# Editing a minibinder against cytidine deaminase

The target was cytidine deaminase from Pseudomonadota, an enzyme that converts cytidine to uridine.

Target sequence: MSLFDDAIKVRENAYAPYSNFNVGAAVKTKDGTVYVGCNVENVAYPEGTCAEAGAIAAMCAAGEREIVEVAVVADSPTPVTPCGGCRQKLSEFADPDAPIKMYNLNGDVLEMKARDLLPGVFTTDHMSNT

Starting minibinder, 93 residues: GEERERLERKAQALIDLLEYMLEVAEEKAPGQEELMAQIKYLINVVELYKDGNSPSAETIREFKEGVYDIYEDILFYGIEVDEERVEDVLNNV

Folding the sequences together gives this model.
């Protein structure tokens, strides 16, 4: 089962009555174990959690701390991108070179490295001559 | 009372700002569907707050933080907005 398949499966359990936008996430740790989460919204805005936060919580509960690959999936015509809070949470645990793979349900993918999730992590060398 | 009315005006200002940012995102970045979903989410919960029985200044601050997070995403994706307008609303709420 691919990381994409894991993210699709857990997405089915999302609780998103306020956005109607269901997201699934799967993170793979250095030892090859996969942890999953889906978004869980709350009418009290700060109490909502993103799919990535759920996956990270499961990982940490198992004693793991280092993410080497991420898949995020939602139903959209183009691959989804993580929100800013989710990008911050992933950046705390992901190896800087870890691929972050953003999918739609058709398997179209946008990939970036964890180092590129926050504005302050871009370097001029990464962006040079483009 | 007066405090409730003030908090409701602040909530409405945040809704108006969120609707502005949603319009801009729909026009300039229609492929950023998670961003637009987050804007809609926050609009819906702020509307529920306005219709609710117990508005609080703490809840307004929480919404303001959510609006700021959306604004940071808008900037991250290079979506052009009237930044002075956004910052003026956030500073006065």
């Amino acid at each position: 089962m691919s990381l994409f398949d894991d993210a699709i499966k857990v997405r089915e359990n999302a609780y998103a009555p306020y956005s109607n936008f269901n997201v699934g996430a799967a993170v793979k740790t250095k030892d090859g174990t996969v942890y999953v989460g889906c978004n869980v919204e709350n009418v009290a805005y700060p109490e909502g959690t993103c799919a990535e936060a759920g996956a990270i919580a499961a990982m940490c509960a198992a004693g793991e701390r280092e993410i080497v690959e991420v898949a995020v999936v939602a139903d959209s015509p183009t691959p989804v991108t993580p929100c800013g809070g989710c990008r911050q949470k992933l950046s705390e645990f992901a190896d800087p070179d870890a691929p972050i793979k953003m999918y739609n349900l058709n398997g179209d993918v946008l990939e970036m490295k964890a180092r590129d999730l926050l504005p302050g992590v871009f370097t001029t060398d990464h962006m040079s001559n483009t | 009372g007066e405090e409730r009315e003030r908090l409701e005006r602040k909530a409405q200002a945040l809704i108006d700002l969120l609707e502005y940012m949603l319009e801009v995102a729909e026009e300039k970045a229609p492929g950023q569907e998670e961003l637009m979903a987050q804007i809609k989410y926050l609009i819906n919960v702020v509307e529920l707050y306005k219709d609710g029985n117990s508005p609080s200044a703490e809840t307004i601050r929480e919404f303001k933080e959510g609006v700021y997070d959306i604004y940071e995403d808008i900037l991250f994706y290079g979506i052009e907005v009237d930044e002075e307008r956004v910052e003026d609303v956030l500073n006065n709420v």

The site consisted mostly of loops. It included the target's aromatic Tyr18, Phe21 and Tyr45, its charged Glu52 and Arg87, and the loops around its Thr81 and Pro119. The binder faced it with helices 2 and 3.

All structures and binding effects described here were computed, and none was measured. Each step edited the incumbent, the best design so far, and was compared with it.

## 1. Leu42His + Tyr77Thr

Were the binder to take on Leu42His + Tyr77Thr, the predicted result would be a large loss of binding. Binder Leu42 had rested against target Tyr45, while binder Tyr77 had hydrogen-bonded to target Thr81 and the Pro82 backbone. The variant could not be placed reliably. A polar ring replacing leucine, threonine's short reach, or both could have been responsible. The starting design stayed.

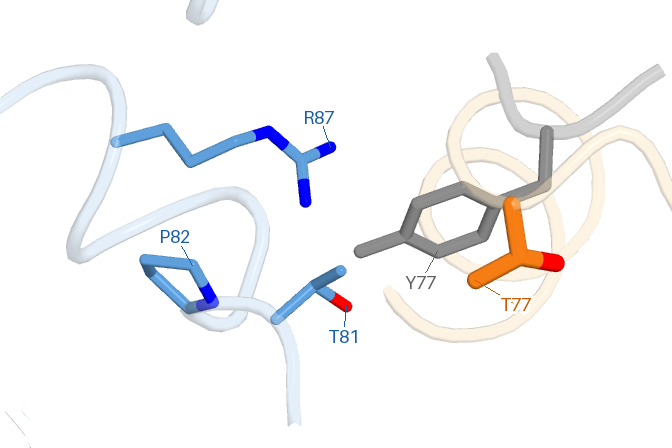
Tyr77Thr near target Thr81, Pro82 and Arg87, with the old side chain gray, the new one orange and target residues blue. Throughout, dashed lines are the polar contacts of just the one model drawn; the text goes by what most predictions agree on, which may be fewer bonds.

## 2. Arg4Glu + Tyr77Phe

In this binder, Arg4Glu + Tyr77Phe did not appreciably alter predicted binding. Binder position 4, on helix 1, made no lasting target contact in either form. Lacking the hydroxyl, binder Phe77 gave up the tyrosine's hydrogen bonds and lay against target Arg87, which lost its salt bridge to binder Asp73. New packing, including binder Phe76 against target Leu118, may have compensated. Neither edit was kept.

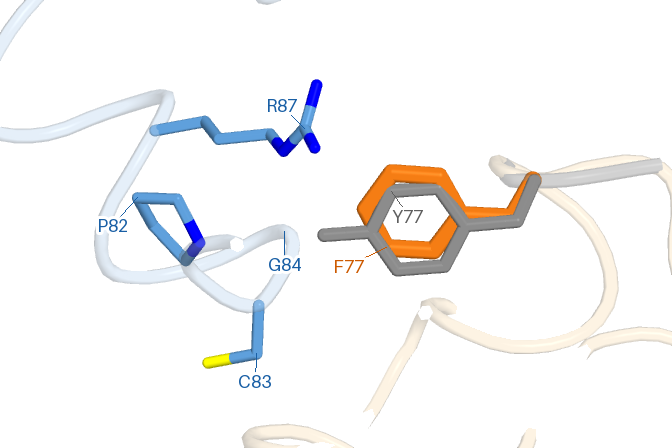
Tyr77Phe near target Pro82, Cys83 and Arg87, with the old binder overlaid on the new pose.

## 3. Tyr41Lys

Grafting Tyr41Lys onto the incumbent greatly loosened its modelled grip, and the edit was dropped. From helix 2, binder Tyr41 had touched target Tyr18, Ser19, Glu41 and Tyr45 and hydrogen-bonded to the backbone of target Asn42. No dependable complex emerged with lysine, whose flexible, charged chain presumably could not replace a broad ring among aromatic neighbours.

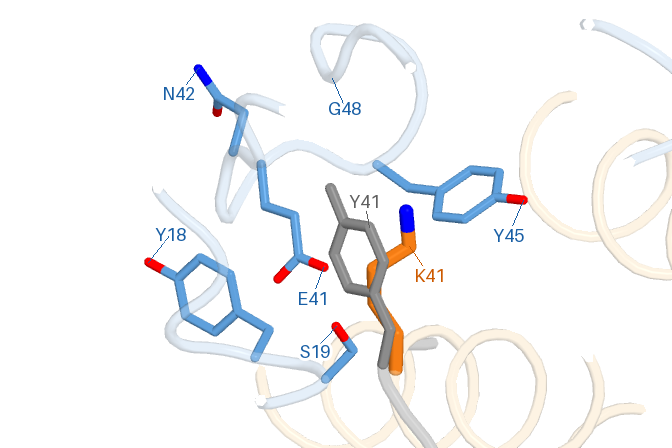
Tyr41Lys among target Tyr18, Glu41, Asn42 and Tyr45.

## 4. Glu62Asp

Were the binder to adopt Glu62Asp, essentially no change in binding would be expected. On binder helix 3, either acid lay against target Pro46, so this contact apparently tolerated a side chain one carbon shorter. The incumbent stayed.

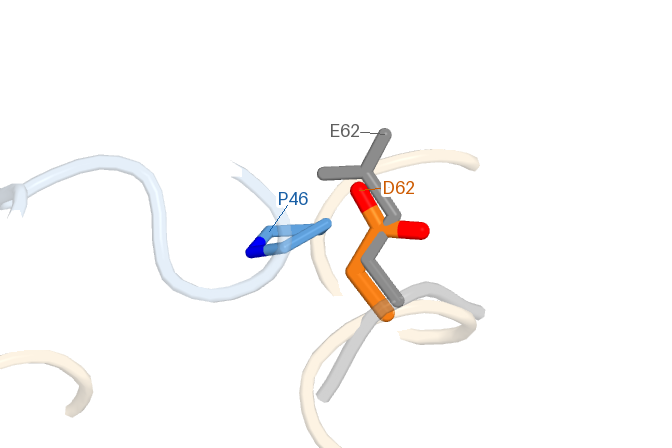
Glu62Asp beside target Pro46.

## 5. Gly31Pro + Ala37Gly

In this binder, Gly31Pro + Ala37Gly left computed binding about the same. The binder's loop residue Gly31 had made a backbone hydrogen bond to target Thr78, whereas proline only grazed target Pro77 and Thr78. Removing the methyl of binder Ala37 reduced its packing against target Phe21 to a light touch. Both original contacts seemed dispensable here, but the edits were not kept.

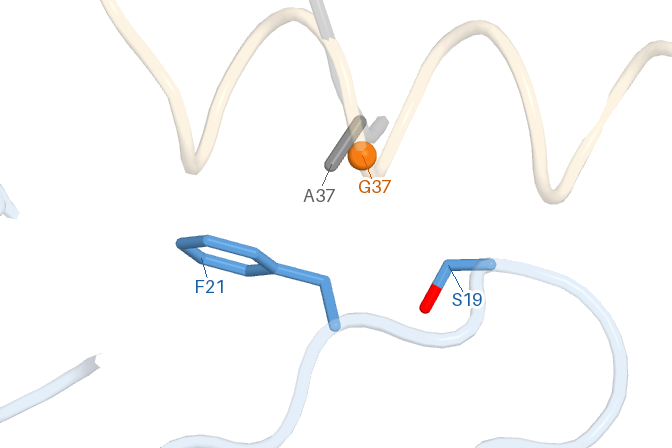
Ala37Gly beside target Ser19 and Phe21.

## 6. Val45Ala

Grafting Val45Ala onto the incumbent sharply weakened its predicted hold. Binder Val45, a helical turn from Tyr41, had nestled among target Tyr18, Val43 and Tyr45. The alanine variant had no convincing placement and was discarded. Losing two methyl groups probably left this hydrophobic patch underfilled.

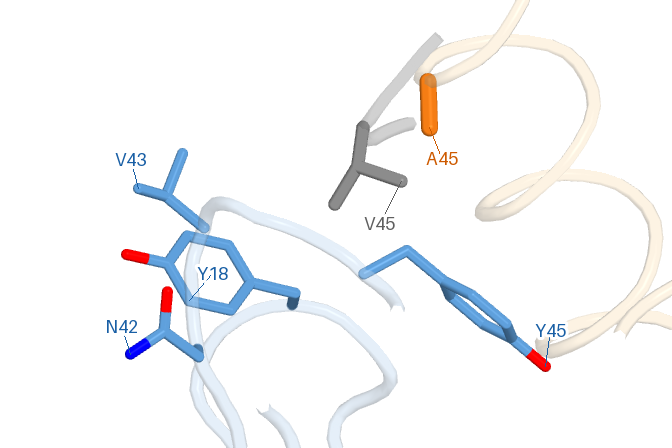
Val45Ala among target Tyr18, Val43 and Tyr45.

## 7. Tyr41Glu + Leu48Met

Were the binder to take on Tyr41Glu + Leu48Met, a large loss of binding would be expected. Binder Tyr41 and Leu48 had both leaned on target Tyr18, and the variant's position was uncertain. Glutamate removed the ring and may have been repelled by target Glu41, though the methionine's share could not be separated. The pair was dropped.

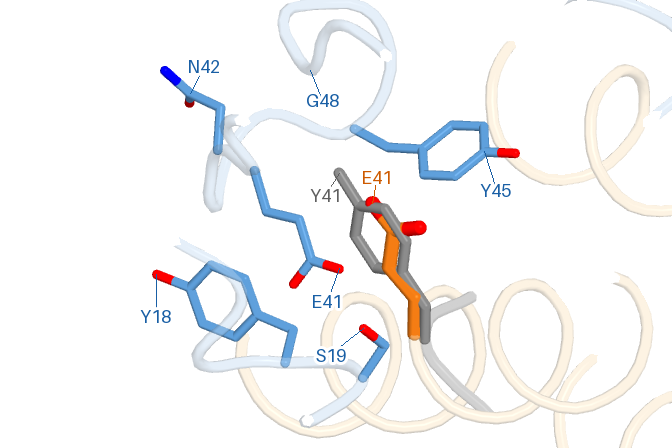
Tyr41Glu near target Tyr18, Glu41 and Tyr45.

## 8. Tyr41His + Asp73Thr

In this binder, Tyr41His + Asp73Thr greatly reduced predicted binding and was set aside. No trustworthy pose remained. Histidine probably could not span the space that binder Tyr41 had filled. Binder Asp73 had hydrogen-bonded to the backbone of target Gly84 and formed a salt bridge with target Arg87, which neutral threonine could not reproduce. Either edit might have caused the loss.

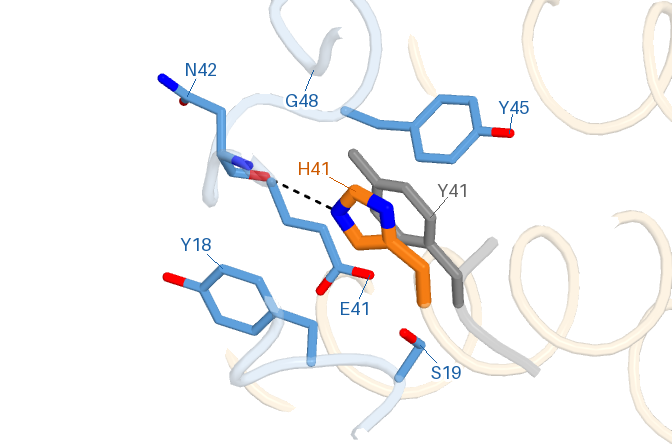
Tyr41His near target Tyr18, Asn42 and Tyr45.

## 9. Leu42Gln + Phe76Leu

Grafting Leu42Gln + Phe76Leu onto the incumbent severely loosened its computed grip, so the starting design stood. Binder Leu42 had contacted target Tyr45, and binder Phe76 had covered target Arg87 and Pro119. The new contacts could not be established. As in step 1, a polar residue at binder position 42 accompanied a loss, but the missing ring at 76 was also a plausible cause.

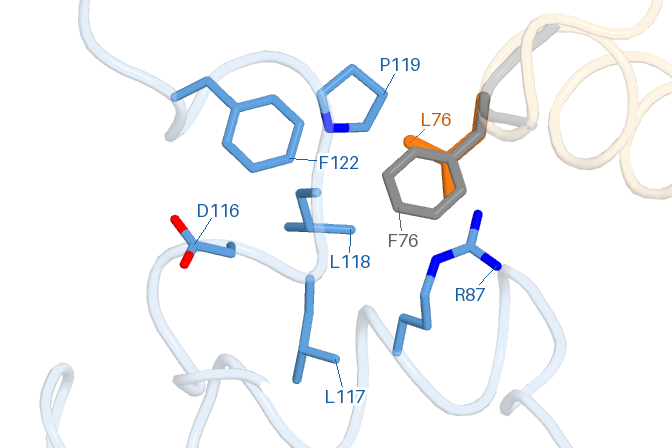
Phe76Leu near target Arg87, Pro119 and Phe122, with the variant overlaid on the earlier design's pose.

## 10. Glu34Arg

Were the binder to adopt Glu34Arg, the predicted result would be improved binding. Early in helix 2, binder Glu34 had touched only target Phe21. Arginine also reached target Val23, Val80 and Thr81, hydrogen-bonded to the Thr81 backbone and formed a salt bridge with target Glu52. A long, positive side chain appeared to suit a site with nonpolar walls and an acidic partner. Binder Phe76 also gained contact with target Phe122. This variant became the incumbent.

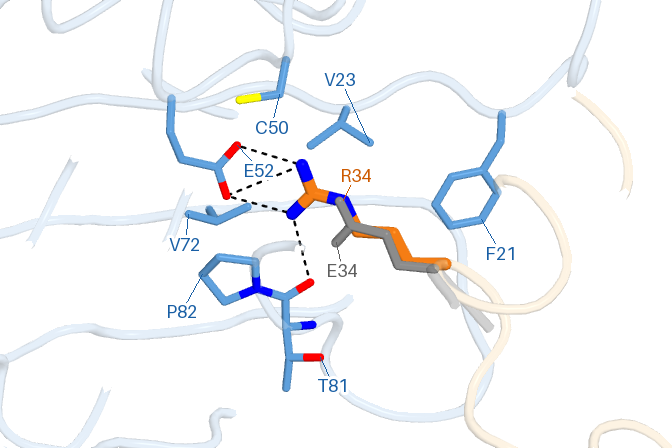
Glu34Arg among target Phe21, Val23, Glu52 and Thr81.

## 11. Glu33Ser + Tyr77Phe

In this binder, Glu33Ser + Tyr77Phe boosted modelled binding, and both edits were carried forward. Binder Ser33 still met target Phe21 and Ser76 but no longer Pro77. Binder Phe77 stayed against target Thr81 without the tyrosine's hydrogen bond. These contacts did not explain the gain. Tyr77Phe had been part of a neutral pair in step 2, but on a different background, so neither edit could be credited alone.

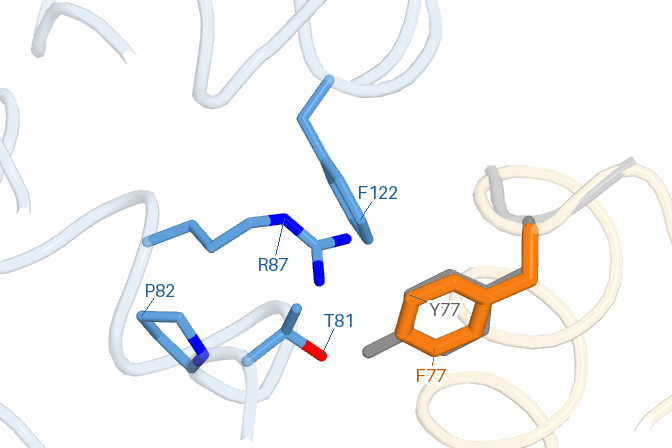
Tyr77Phe near target Thr81, Arg87 and Phe122.

## 12. Ser33Glu + Arg34Glu

Grafting Ser33Glu + Arg34Glu onto the incumbent greatly weakened its predicted grip. Binder Glu34 touched target Phe21 and Cys83 but lacked the arginine's bonds to target Glu52 and Thr81. Binder Glu33 met only target Ser76, and binder Gly31 lost its hydrogen bond to target Thr78. Reversing the charge near target Glu52 was a likely contributor, although the pair did not isolate it. Both reversions were dropped.

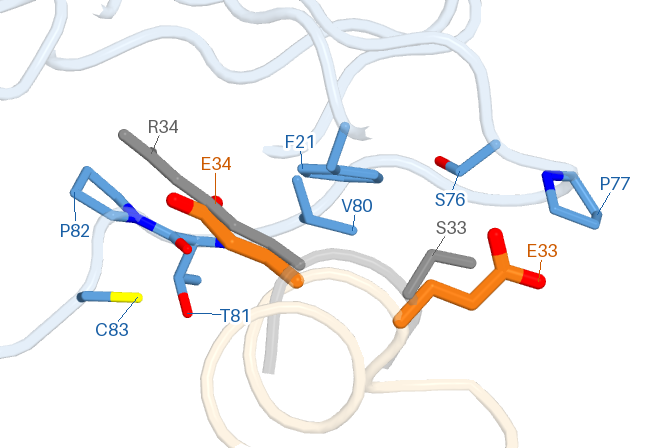
Ser33Glu + Arg34Glu near target Phe21, Ser76, Thr81 and Cys83.

## 13. Tyr41Leu + Val45Ser

Were the binder to take on Tyr41Leu + Val45Ser, a loss of binding would be expected. Binder Leu41 retained target Tyr18 and Glu41 but not Ser19, Tyr45 or the bond to Asn42. Binder Ser45 reached only target Tyr45, and binder Asn44 and Leu48 both let go of target Tyr18. The loss was milder than with earlier replacements at these positions, perhaps because leucine preserved some packing or the edits already adopted supported the complex. The incumbent stayed.

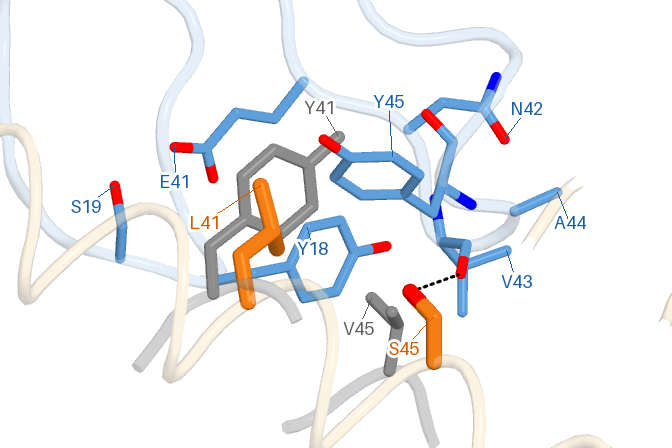
Tyr41Leu + Val45Ser among target Tyr18, Glu41, Val43 and Tyr45.

## 14. Leu48Val + Phe76Trp

In this binder, Leu48Val + Phe76Trp boosted predicted binding, giving a new incumbent. Where binder Phe76 had met target Arg87 and Pro119, tryptophan spread across target Thr81, Arg87, Met112 and Phe122. It hydrogen-bonded to the backbone of target Gly120, and its main chain bonded to that of target Phe122. Binder Val48 kept target Val43 but lost Tyr18.

Elsewhere, binder Ser33 and Gln38 gained hydrogen bonds to target Ser76 and Tyr45, respectively, and binder Tyr49 reached target Val43. Binder Val45 and Phe63 left target Tyr45. The indole's larger surface and NH donor offered a plausible explanation for the gain, but neither edit was tested alone.

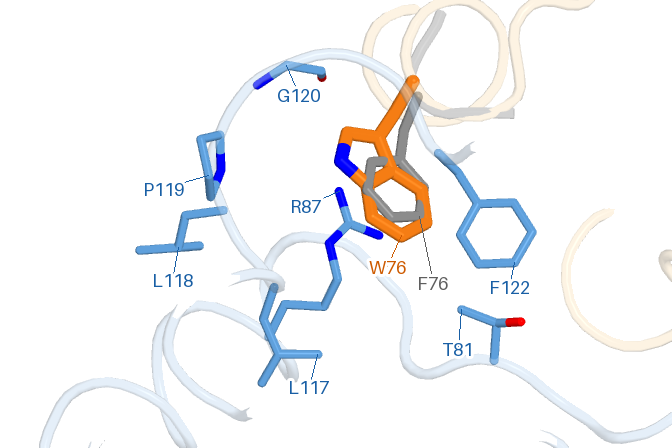
Phe76Trp among target Thr81, Arg87, Gly120 and Phe122.

## 15. Glu62Asp

Grafting Glu62Asp onto the incumbent left its computed grip essentially unchanged. As in step 4, binder Asp62 preserved the contact with target Pro46, again suggesting that the extra length mattered little. Glutamate was retained.

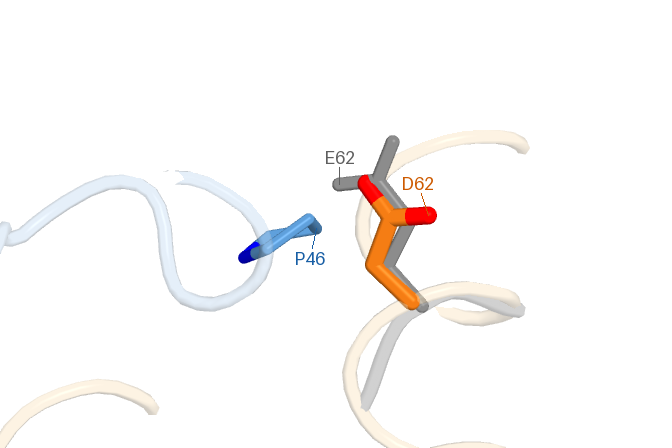
Glu62Asp next to target Pro46.

## 16. Arg34Ile + Asn44Tyr

Were the binder to adopt Arg34Ile + Asn44Tyr, the predicted result would be a large loss of binding. Binder Ile34 lay against target Phe21 and Val80 but could not bond to Glu52 or Thr81. Binder Tyr44 exchanged a hydrogen bond to the backbone of target Tyr18 for packing against that residue. Binder Trp76 gained target Leu117, but binder Gln38 lost its bond to target Tyr45, and binder Ser33 and Tyr41 lost some packing. Nonpolar contact apparently did not make up for the polar bonds, and the pair was dropped.

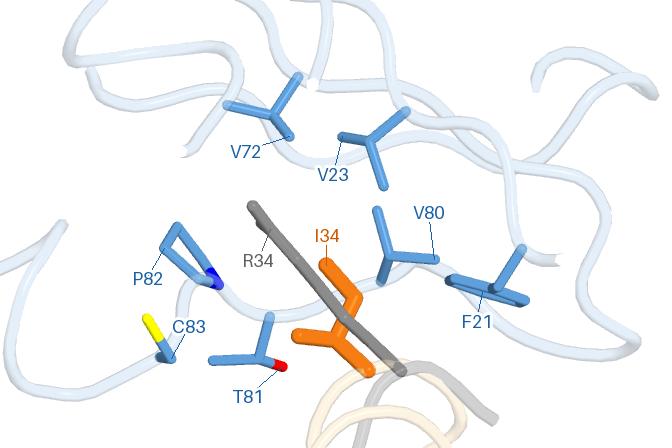
Arg34Ile near target Phe21, Val23, Val80 and Thr81.

## The resulting design

The best design came from step 14 and carried Glu33Ser + Glu34Arg + Leu48Val + Phe76Trp + Tyr77Phe. It was predicted to bind far better than the start, with a confidently modelled interface.

Final sequence: GEERERLERKAQALIDLLEYMLEVAEEKAPGQSRLMAQIKYLINVVEVYKDGNSPSAETIREFKEGVYDIYEDILWFGIEVDEERVEDVLNNV

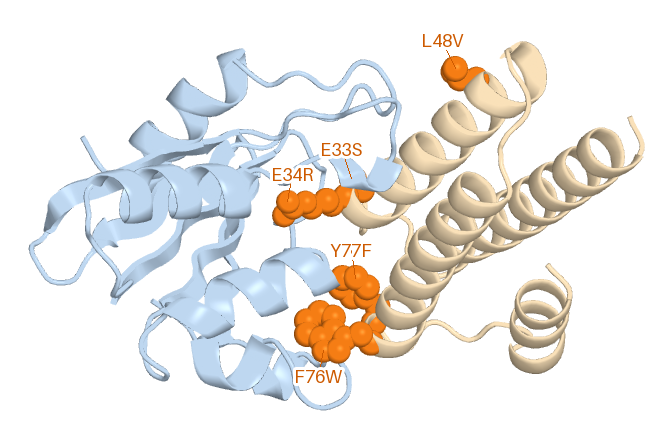
The whole final complex, with the target pale blue, the binder pale orange and side chains that differ from the start as orange spheres.

## What the target wanted from a binder

On binder helix 2, the predictions favored arginine at 34, long enough to reach target Glu52 and the Thr81 backbone. They also favored tyrosine at 41 and valine at 45 against the patch formed by target Tyr18, Val43 and Tyr45. Single edits supported all three choices.

Paired edits gave less direct support to tryptophan at binder position 76, against the target's Gly120 to Phe122 loop, and to binder Ser33, Val48 and Phe77. They likewise suggested retaining the binder's hydrophobic Leu42 and hydrogen-bonding Asn44 and Asp73. Binder positions 31, 37 and 62 tolerated the changes tried.

The predictions argued against replacing binder Tyr41, shrinking Val45 or giving up the positive charge at 34, and more tentatively against a polar residue at 42 or a smaller one at 76.